# Design review: a nanobody against Elongin-B

The target is Elongin-B from Aphidomorpha.

Target sequence: MDAFMMIQRKKVTIFTDAKDNILVHELKKMISRILKVAPQNQQLFYKDEIMDENKTLSDCGLNATIAKAQSPALVGLALRMDDGEFEPLELIPYSSPPELPYVMKNQETNGQEPPM

Starting nanobody, numbered sequentially along the chain: EVQLVESGGGLVQAGGSLRLFCAASGFTVSSYTTAWLRQAPGKRREWVADITPDGSTYYADSVKDRFTISRDNAKNTVSLQMNSLKPEDTAIYFCARASRYPFPGTTNLVLAIDYWGQGTQVTVSS

Folding the sequences together gives this model.
Amino acid sequence: MDAFMMIQRKKVTIFTDAKDNILVHELKKMISRILKVAPQNQQLFYKDEIMDENKTLSDCGLNATIAKAQSPALVGLALRMDDGEFEPLELIPYSSPPELPYVMKNQETNGQEPPM
Amino acid sequence: EVQLVESGGGLVQAGGSLRLFCAASGFTVSSYTTAWLRQAPGKRREWVADITPDGSTYYADSVKDRFTISRDNAKNTVSLQMNSLKPEDTAIYFCARASRYPFPGTTNLVLAIDYWGQGTQVTVSS
């Protein structure tokens, strides 16, 4: 079954689907080809917990039952820095309910701030 | 200074039509995938449609056959024609610059987004 997810690192967002029985390592391989960062320099998070690369997406709680195209799962991505430590996880709050009338958050200081 | 500016949003009755426009600057729309995404109240952003540099178009199942994405290279714009609108189409619609990656075997969709517009509100009344 296909799980839909939004993989976010700072301003970059990757929308993708994947079979929920693939290993987390397979997601890291996909990201490696997009961002040119080797899988060992990637750390993935779901619901604030590190996703073990040797587990399936479903084993991490990310399955097709909850991760739909219209409601994709939010997966955080942190990259390893030059000092060998992973950067802090900083996500743009796309998953927050939009406030009405809300039009300015993505312009220059917060959303484009650089997310965009 | 890549920028994307959406326009054309508004209030429309169910069953009606609306056309959204995305004006791009700082890059040529024919060199990138341009995507439309939307965020309904209380929901996460969802992919709606995209058009690739070679002109191929892709649509989410929820909008297929009702929405049409197109590109005007001379005006450096991308548009989204929305027909047969439903109340569940109510959302803020965002234009985004993206790259589409073919990864057979494990994924059907890989869309990497690096720039977003500010969004335009579409409200469909019943």

Every structure and binding effect here is computed, so each is at best a plausible estimate and none is a measurement.

## Round 1: Phe103Ile + Thr106Ser

Phe103Ile + Thr106Ser, both in the binder's CDR3 loop, is predicted to be very harmful. In the starting design, Phe103 rests against Met30 and Arg33 on a target helix, while Thr106 only grazes target Asp17, Ala18 and Lys19. The variant cannot be placed reliably, so its contacts do not show which substitution matters. The starting design remains the current lead.

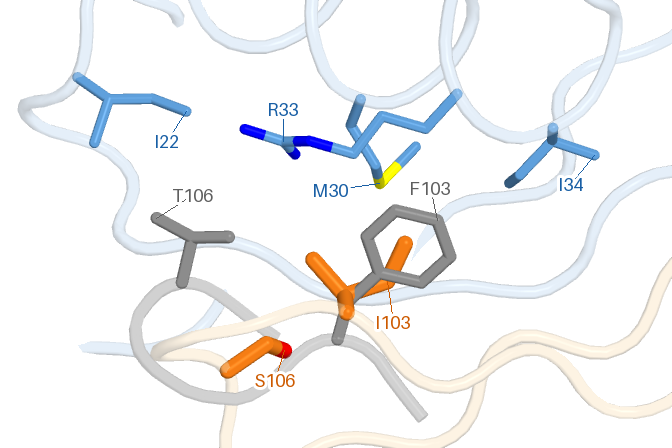
Phe103Ile + Thr106Ser, with old side chains in gray, new ones in orange and target Ile22, Met30, Arg33 and Ile34 in blue. The close-ups each come from a single predicted structure, whose polar contacts are dashed; the text goes by what most predictions agree on, which may be fewer bonds.

## Round 2: Phe103Ile

With Phe103Ile alone, the nanobody is less likely to bind, by the model, and the lead stands. Again no dependable binding arrangement emerges. Isoleucine keeps the position hydrophobic, but probably lacks the reach and flat face that let phenylalanine cover both Met30 and Arg33 of the target.

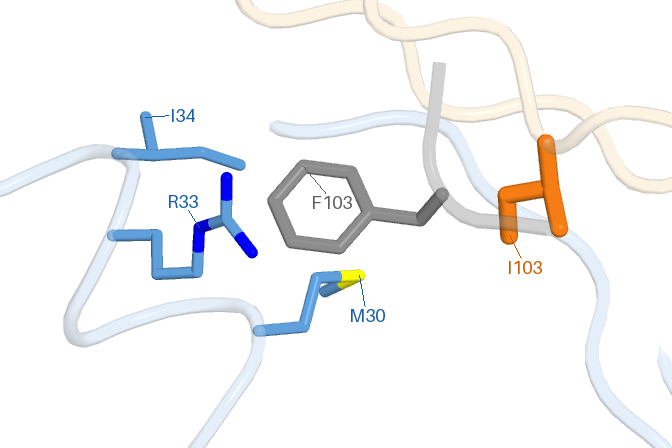
Phe103Ile, overlaid on the earlier design's pose, with target Met30, Arg33 and Ile34.

## Round 3: Leu109Ile

Leu109Ile, in CDR3, is predicted to be harmful and is dropped. Leu109 uses its backbone to hydrogen-bond with Thr16 and Asp17 on a target strand. With isoleucine the binder shifts, those bonds disappear and only a faint contact with target Phe15 remains. Branching next to the backbone may disturb the local shape that the bonds need.

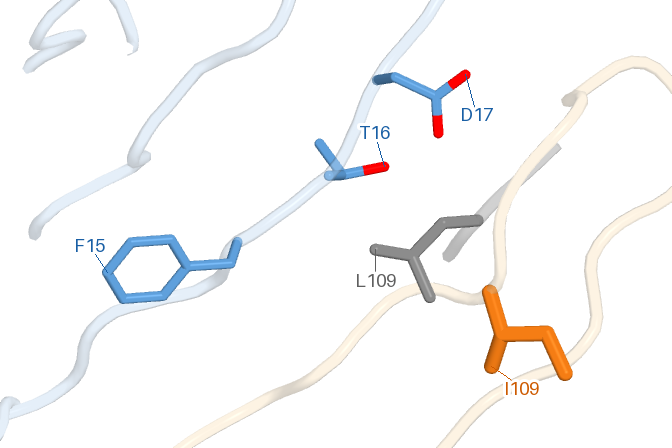
Leu109Ile beside target Phe15, Thr16 and Asp17.

## Round 4: Pro102Asn + Ala112Leu

The CDR3 pair Pro102Asn + Ala112Leu is predicted to be helpful, and this variant becomes the current lead. Ala112 scarcely reaches target Thr13, Ile14 and Ile34, whereas leucine settles against Ile34 and Leu35 of the target helix. The binder repositions, and its Asn108 loses a side-chain hydrogen bond to target Asp17.

Better filling of a hydrophobic patch is a plausible explanation. Binder position 102 has no consistent target contact before or after, but removing a proline can change a loop's shape, so neither substitution can take sole credit.

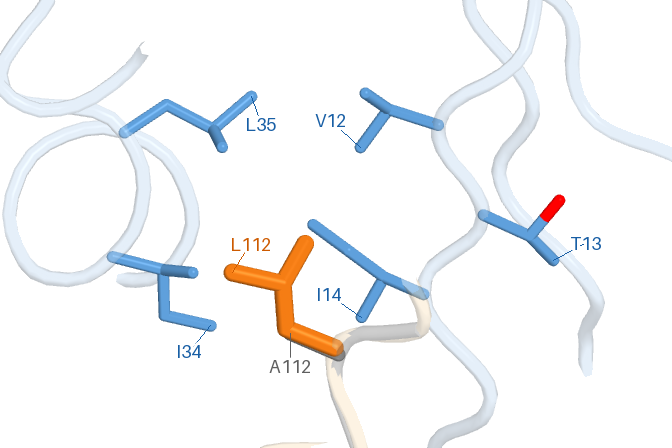
Ala112Leu, with the earlier binder overlaid on the variant's pose, among target Val12, Thr13, Ile14, Ile34 and Leu35.

## Round 5: Asn108Tyr

Asn108Tyr, in CDR3, makes binding less likely in the model and is not kept. In the lead, the backbone of Asn108 still hydrogen-bonds to target Asp17. Tyrosine only brushes that residue, and the binder moves, which suggests that a large ring is hard to accommodate here.

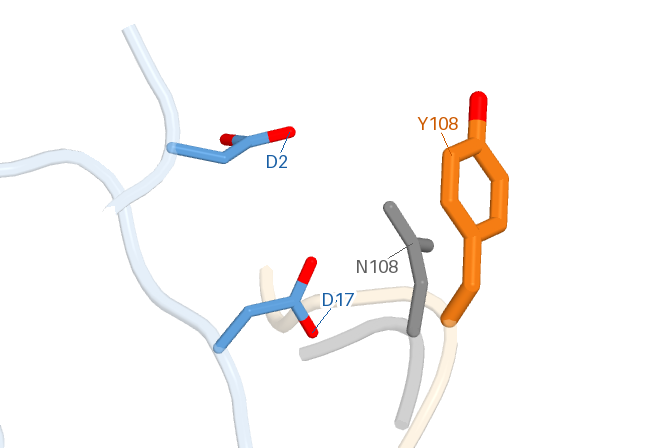
Asn108Tyr with target Asp2 and Asp17.

## Round 6: Tyr101Leu + Val110His

By the model, Tyr101Leu + Val110His leaves the nanobody far less likely to bind, so the lead is unchanged. Both original CDR3 residues lean on the target helix, Tyr101 on Ile34 and Val110 on Met30. The variant has no trustworthy placement. Losing an aromatic ring or bringing a polar group to this hydrophobic surface could each be responsible.

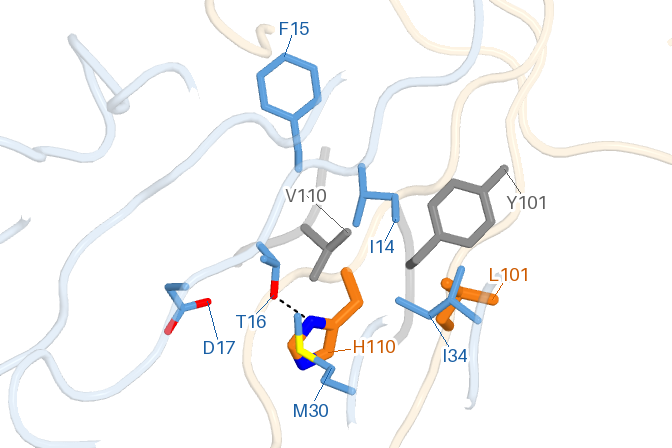
Tyr101Leu + Val110His with target Ile14 to Asp17, Met30 and Ile34.

## Round 7: Phe103Ile + Asn108Arg

Phe103Ile + Asn108Arg is predicted to be strongly harmful and is discarded. The lead's Phe103 spans target Met30, Arg33 and Ile34, but isoleucine reaches only Met30. Binder Arg108 lies against target Asp17 without the former backbone hydrogen bond.

As the binder shifts, its Thr107 leaves target Asp17 and its Leu109 leaves target Phe15, although its Leu112 gains target Val12. The reduced helix coverage fits round 2, but the arginine's share cannot be separated.

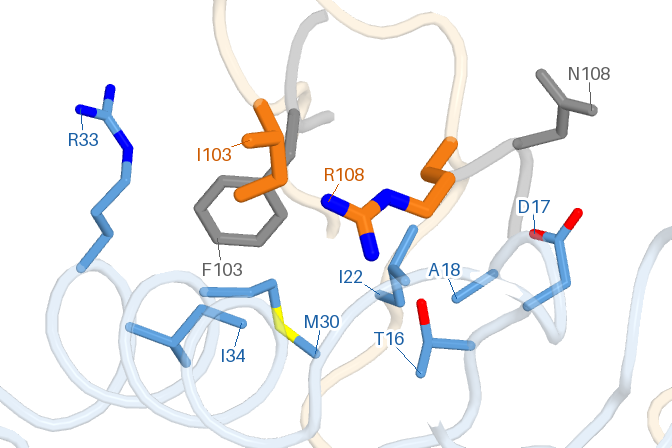
Phe103Ile + Asn108Arg with target residues including Asp17, Met30, Arg33 and Ile34.

## Round 8: Phe103Val + Leu111Ala

Binding is much less likely with Phe103Val + Leu111Ala, by the model, and neither CDR3 substitution is retained. Valine, like isoleucine, keeps only Met30 on the target helix. Binder Ala111 preserves the main-chain hydrogen bond with target Phe15.

The complex rearranges, however: binder Leu109 loses its hold on target Phe15, Thr16 and Asp17, while binder Thr107 gains a backbone hydrogen bond to Asp17. The missing ring probably contributes, though the smaller side chain at 111 may too.

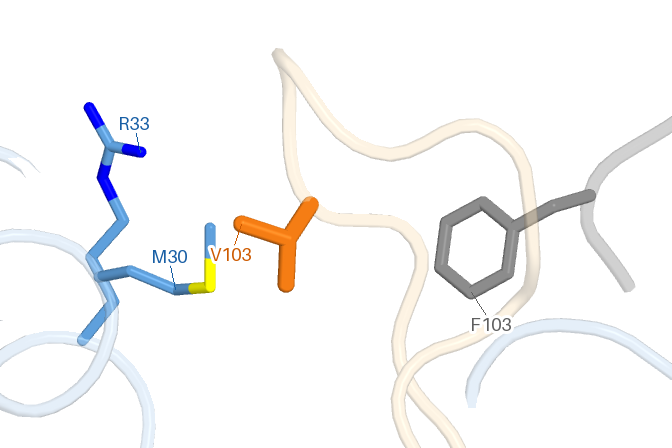
Phe103Val, with the earlier binder overlaid on the variant's pose, beside target Met30 and Arg33.

## Round 9: Ile113Val

Ile113Val, in CDR3, is predicted to help and joins the current lead. The local contacts do not explain why, since both residues pair backbones with target Thr13 and sit against target Phe15.

The differences appear elsewhere. Binder framework residues Arg44 and Arg45 gain contacts with target Met6 and Phe15, respectively, and binder Asn108 recovers its side-chain hydrogen bond to target Asp17. A slightly smaller side chain may let the whole nanobody seat more comfortably.

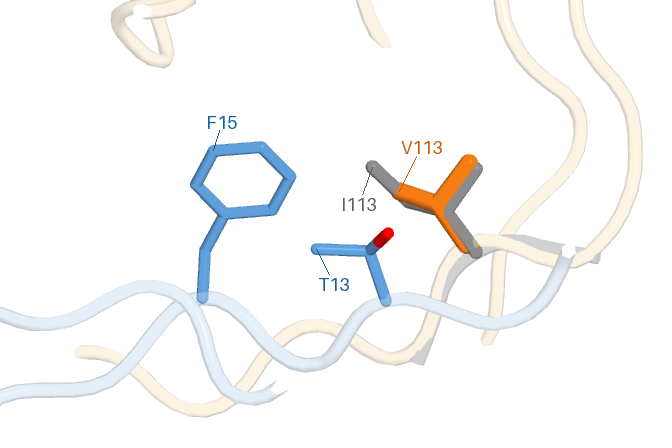
Ile113Val, with the earlier binder overlaid on the variant's pose, beside target Thr13 and Phe15.

## Round 10: Asn108Arg + Asp114Ala

The model predicts Asn108Arg + Asp114Ala to be very harmful, and the lead stays. Arginine might seem a natural partner for target Asp17, but in the shifted complex it merely touches that residue, without the backbone and side-chain hydrogen bonds of Asn108. CDR3 position 114 skims target Lys11 and Val12 either way. Bulk at 108 is again a suspect, though removing the charge at 114 could also matter.

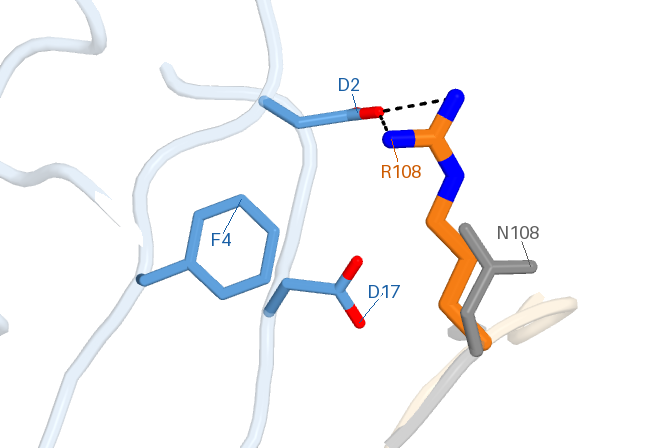
Asn108Arg with target Asp2, Phe4 and Asp17.

## Round 11: Leu109Pro + Val113Ile

Leu109Pro + Val113Ile lowers the modelled likelihood of binding and is set aside. Proline, which has no backbone NH to donate, loses the hydrogen bonds of Leu109 to target Thr16 and Asp17 and hardly meets target Phe15. Binder Ile113 keeps the same contacts as valine.

The binder moves, and its Arg45 leaves target Phe15. New hydrogen bonds from its Thr107 to target Asp2 and Asp17 apparently do not compensate. Because this round also reverses round 9, both substitutions may contribute.

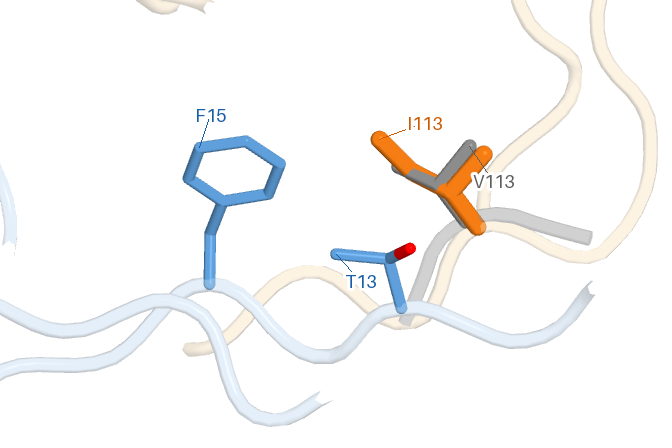
Val113Ile with target Thr13 and Phe15.

## Round 12: Leu112His + Val113Trp

Leu112His + Val113Trp is expected to be severely harmful and is not carried forward. The lead's Leu112 nestles among target Val12, Ile14, Ile34 and Leu35, and its Val113 lies along target Thr13 and Phe15. The model finds no convincing fit for the variant. Histidine may be too polar for that hydrophobic cluster, and tryptophan too large for the space beside the strand.

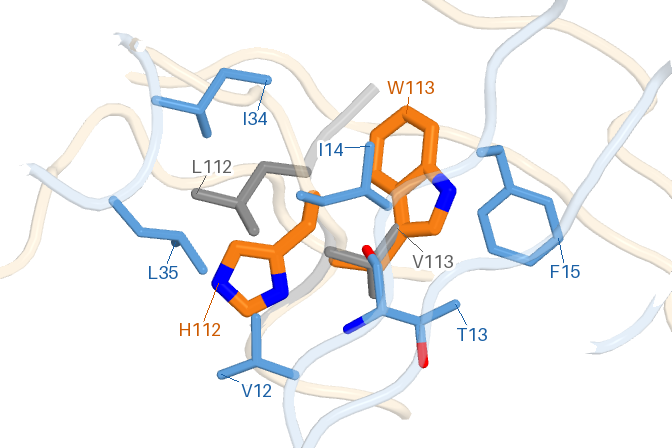
Leu112His + Val113Trp, overlaid on the earlier design's pose, with target Val12 to Phe15, Ile34 and Leu35.

## Round 13: Thr106Lys + Asn108Gly

With Thr106Lys + Asn108Gly, the nanobody is more likely to bind, by the model, and both substitutions enter the current lead. Thr106 has no stable target contact in the preceding lead, whereas lysine hydrogen-bonds to the backbone of target Asp17. Glycine gives up the bonds that Asn108 makes to that residue.

In the adjusted complex, binder Thr107 also leaves Asp17, and binder Leu109 loses its packing against target Thr16 and its backbone pairing with Asp17. Given these losses, contacts alone explain the result poorly. The lysine's reach, the glycine's flexibility or both may suit the loop.

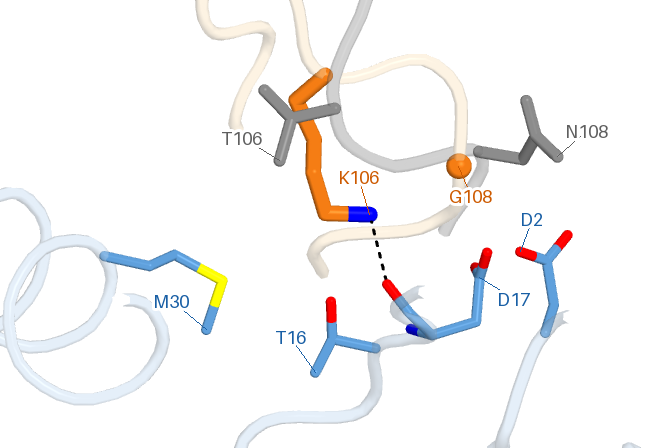
Thr106Lys + Asn108Gly with target Asp2, Thr16, Asp17 and Met30.

## Round 14: Val110His

Val110His alone is predicted to be highly harmful, so the lead keeps valine. Histidine trades hydrophobic contact with target Met30 and Ile34 for a hydrogen bond to target Thr16. The binder shifts, and its Leu109 regains the contacts lost in round 13. Nonpolar contact with the helix therefore seems worth more than these additions, which may also partly explain round 6.

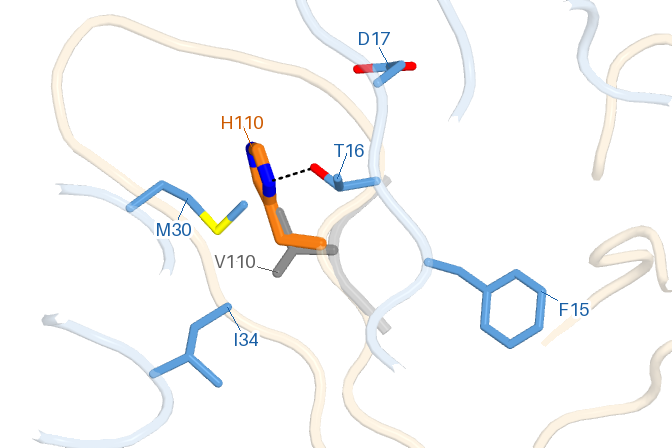
Val110His with target Phe15, Thr16, Asp17, Met30 and Ile34.

## Round 15: Val110Ile + Leu112Asp

Val110Ile + Leu112Asp makes binding far less likely, by the model, and the lead holds. Binder Ile110 keeps target Met30 but loses Ile34, while binder Asp112 keeps target Ile14 and Ile34 but loses Val12 and Leu35.

With the binder displaced, its Arg44 and Arg45 leave target Met6 and Phe15, although its Leu109 and Trp116 gain strand contacts. Burying a negative charge among hydrophobic residues is a likely cost, but the pairing leaves the effect of Ile110 unresolved.

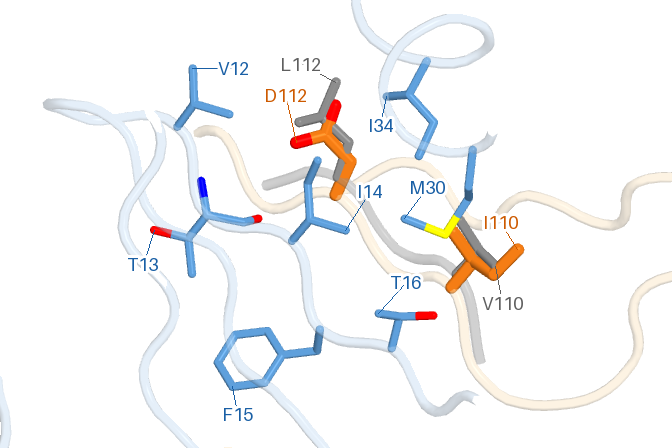
Val110Ile + Leu112Asp with target Val12 to Thr16, Met30 and Ile34.

## The resulting design

The best design overall is the round 13 lead, which carries Pro102Asn + Thr106Lys + Asn108Gly + Ala112Leu + Ile113Val. By the model, it is far more likely to bind than the starting nanobody, and its interface is predicted with confidence.

Final sequence: EVQLVESGGGLVQAGGSLRLFCAASGFTVSSYTTAWLRQAPGKRREWVADITPDGSTYYADSVKDRFTISRDNAKNTVSLQMNSLKPEDTAIYFCARASRYNFPGKTGLVLLVDYWGQGTQVTVSS

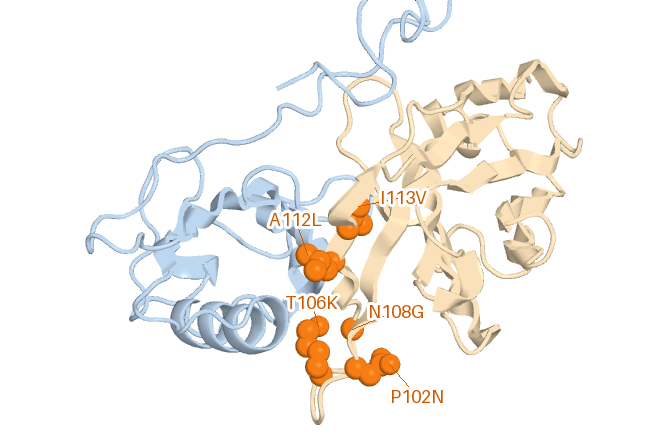
The final complex, with the target in pale blue, the binder in pale orange and side chains that differ from the start as orange spheres.

## What this target wants from a binder

The predictions favor a CDR3 that runs along the target strand from Val12 to Asp17 while covering the neighboring helix with hydrophobic side chains. Binder positions 109, 111 and 113 supply backbone hydrogen bonds to the strand, with leucine preferred to isoleucine at 109 and valine to isoleucine at 113. Against target Met30, Arg33, Ile34 and Leu35, the favored binder set is aromatic Tyr101 and Phe103, compact Val110 and the longer Leu112. Single substitutions support Phe103 and Val110, whereas the evidence for 101 and 112 comes from pairs.

Near target Asp17, the model favors binder Lys106 together with Gly108. The binder framework, which is never varied, completes the interface: Leu37, Arg45 and Trp116 meet target Phe15, the latter two also reach target Tyr94, and Arg44 and Glu46 contact the target stretch from Ala69 to Leu74.

The predictions argue against smaller aliphatic residues at binder position 103, bulky ones at 108, isoleucine at 109 and histidine at 110. Paired substitutions also caution against proline at 109, polar or charged residues at 112 and tryptophan at 113. Above all, they favor preserving hydrophobic coverage of the helix, even where giving it up would add a hydrogen bond.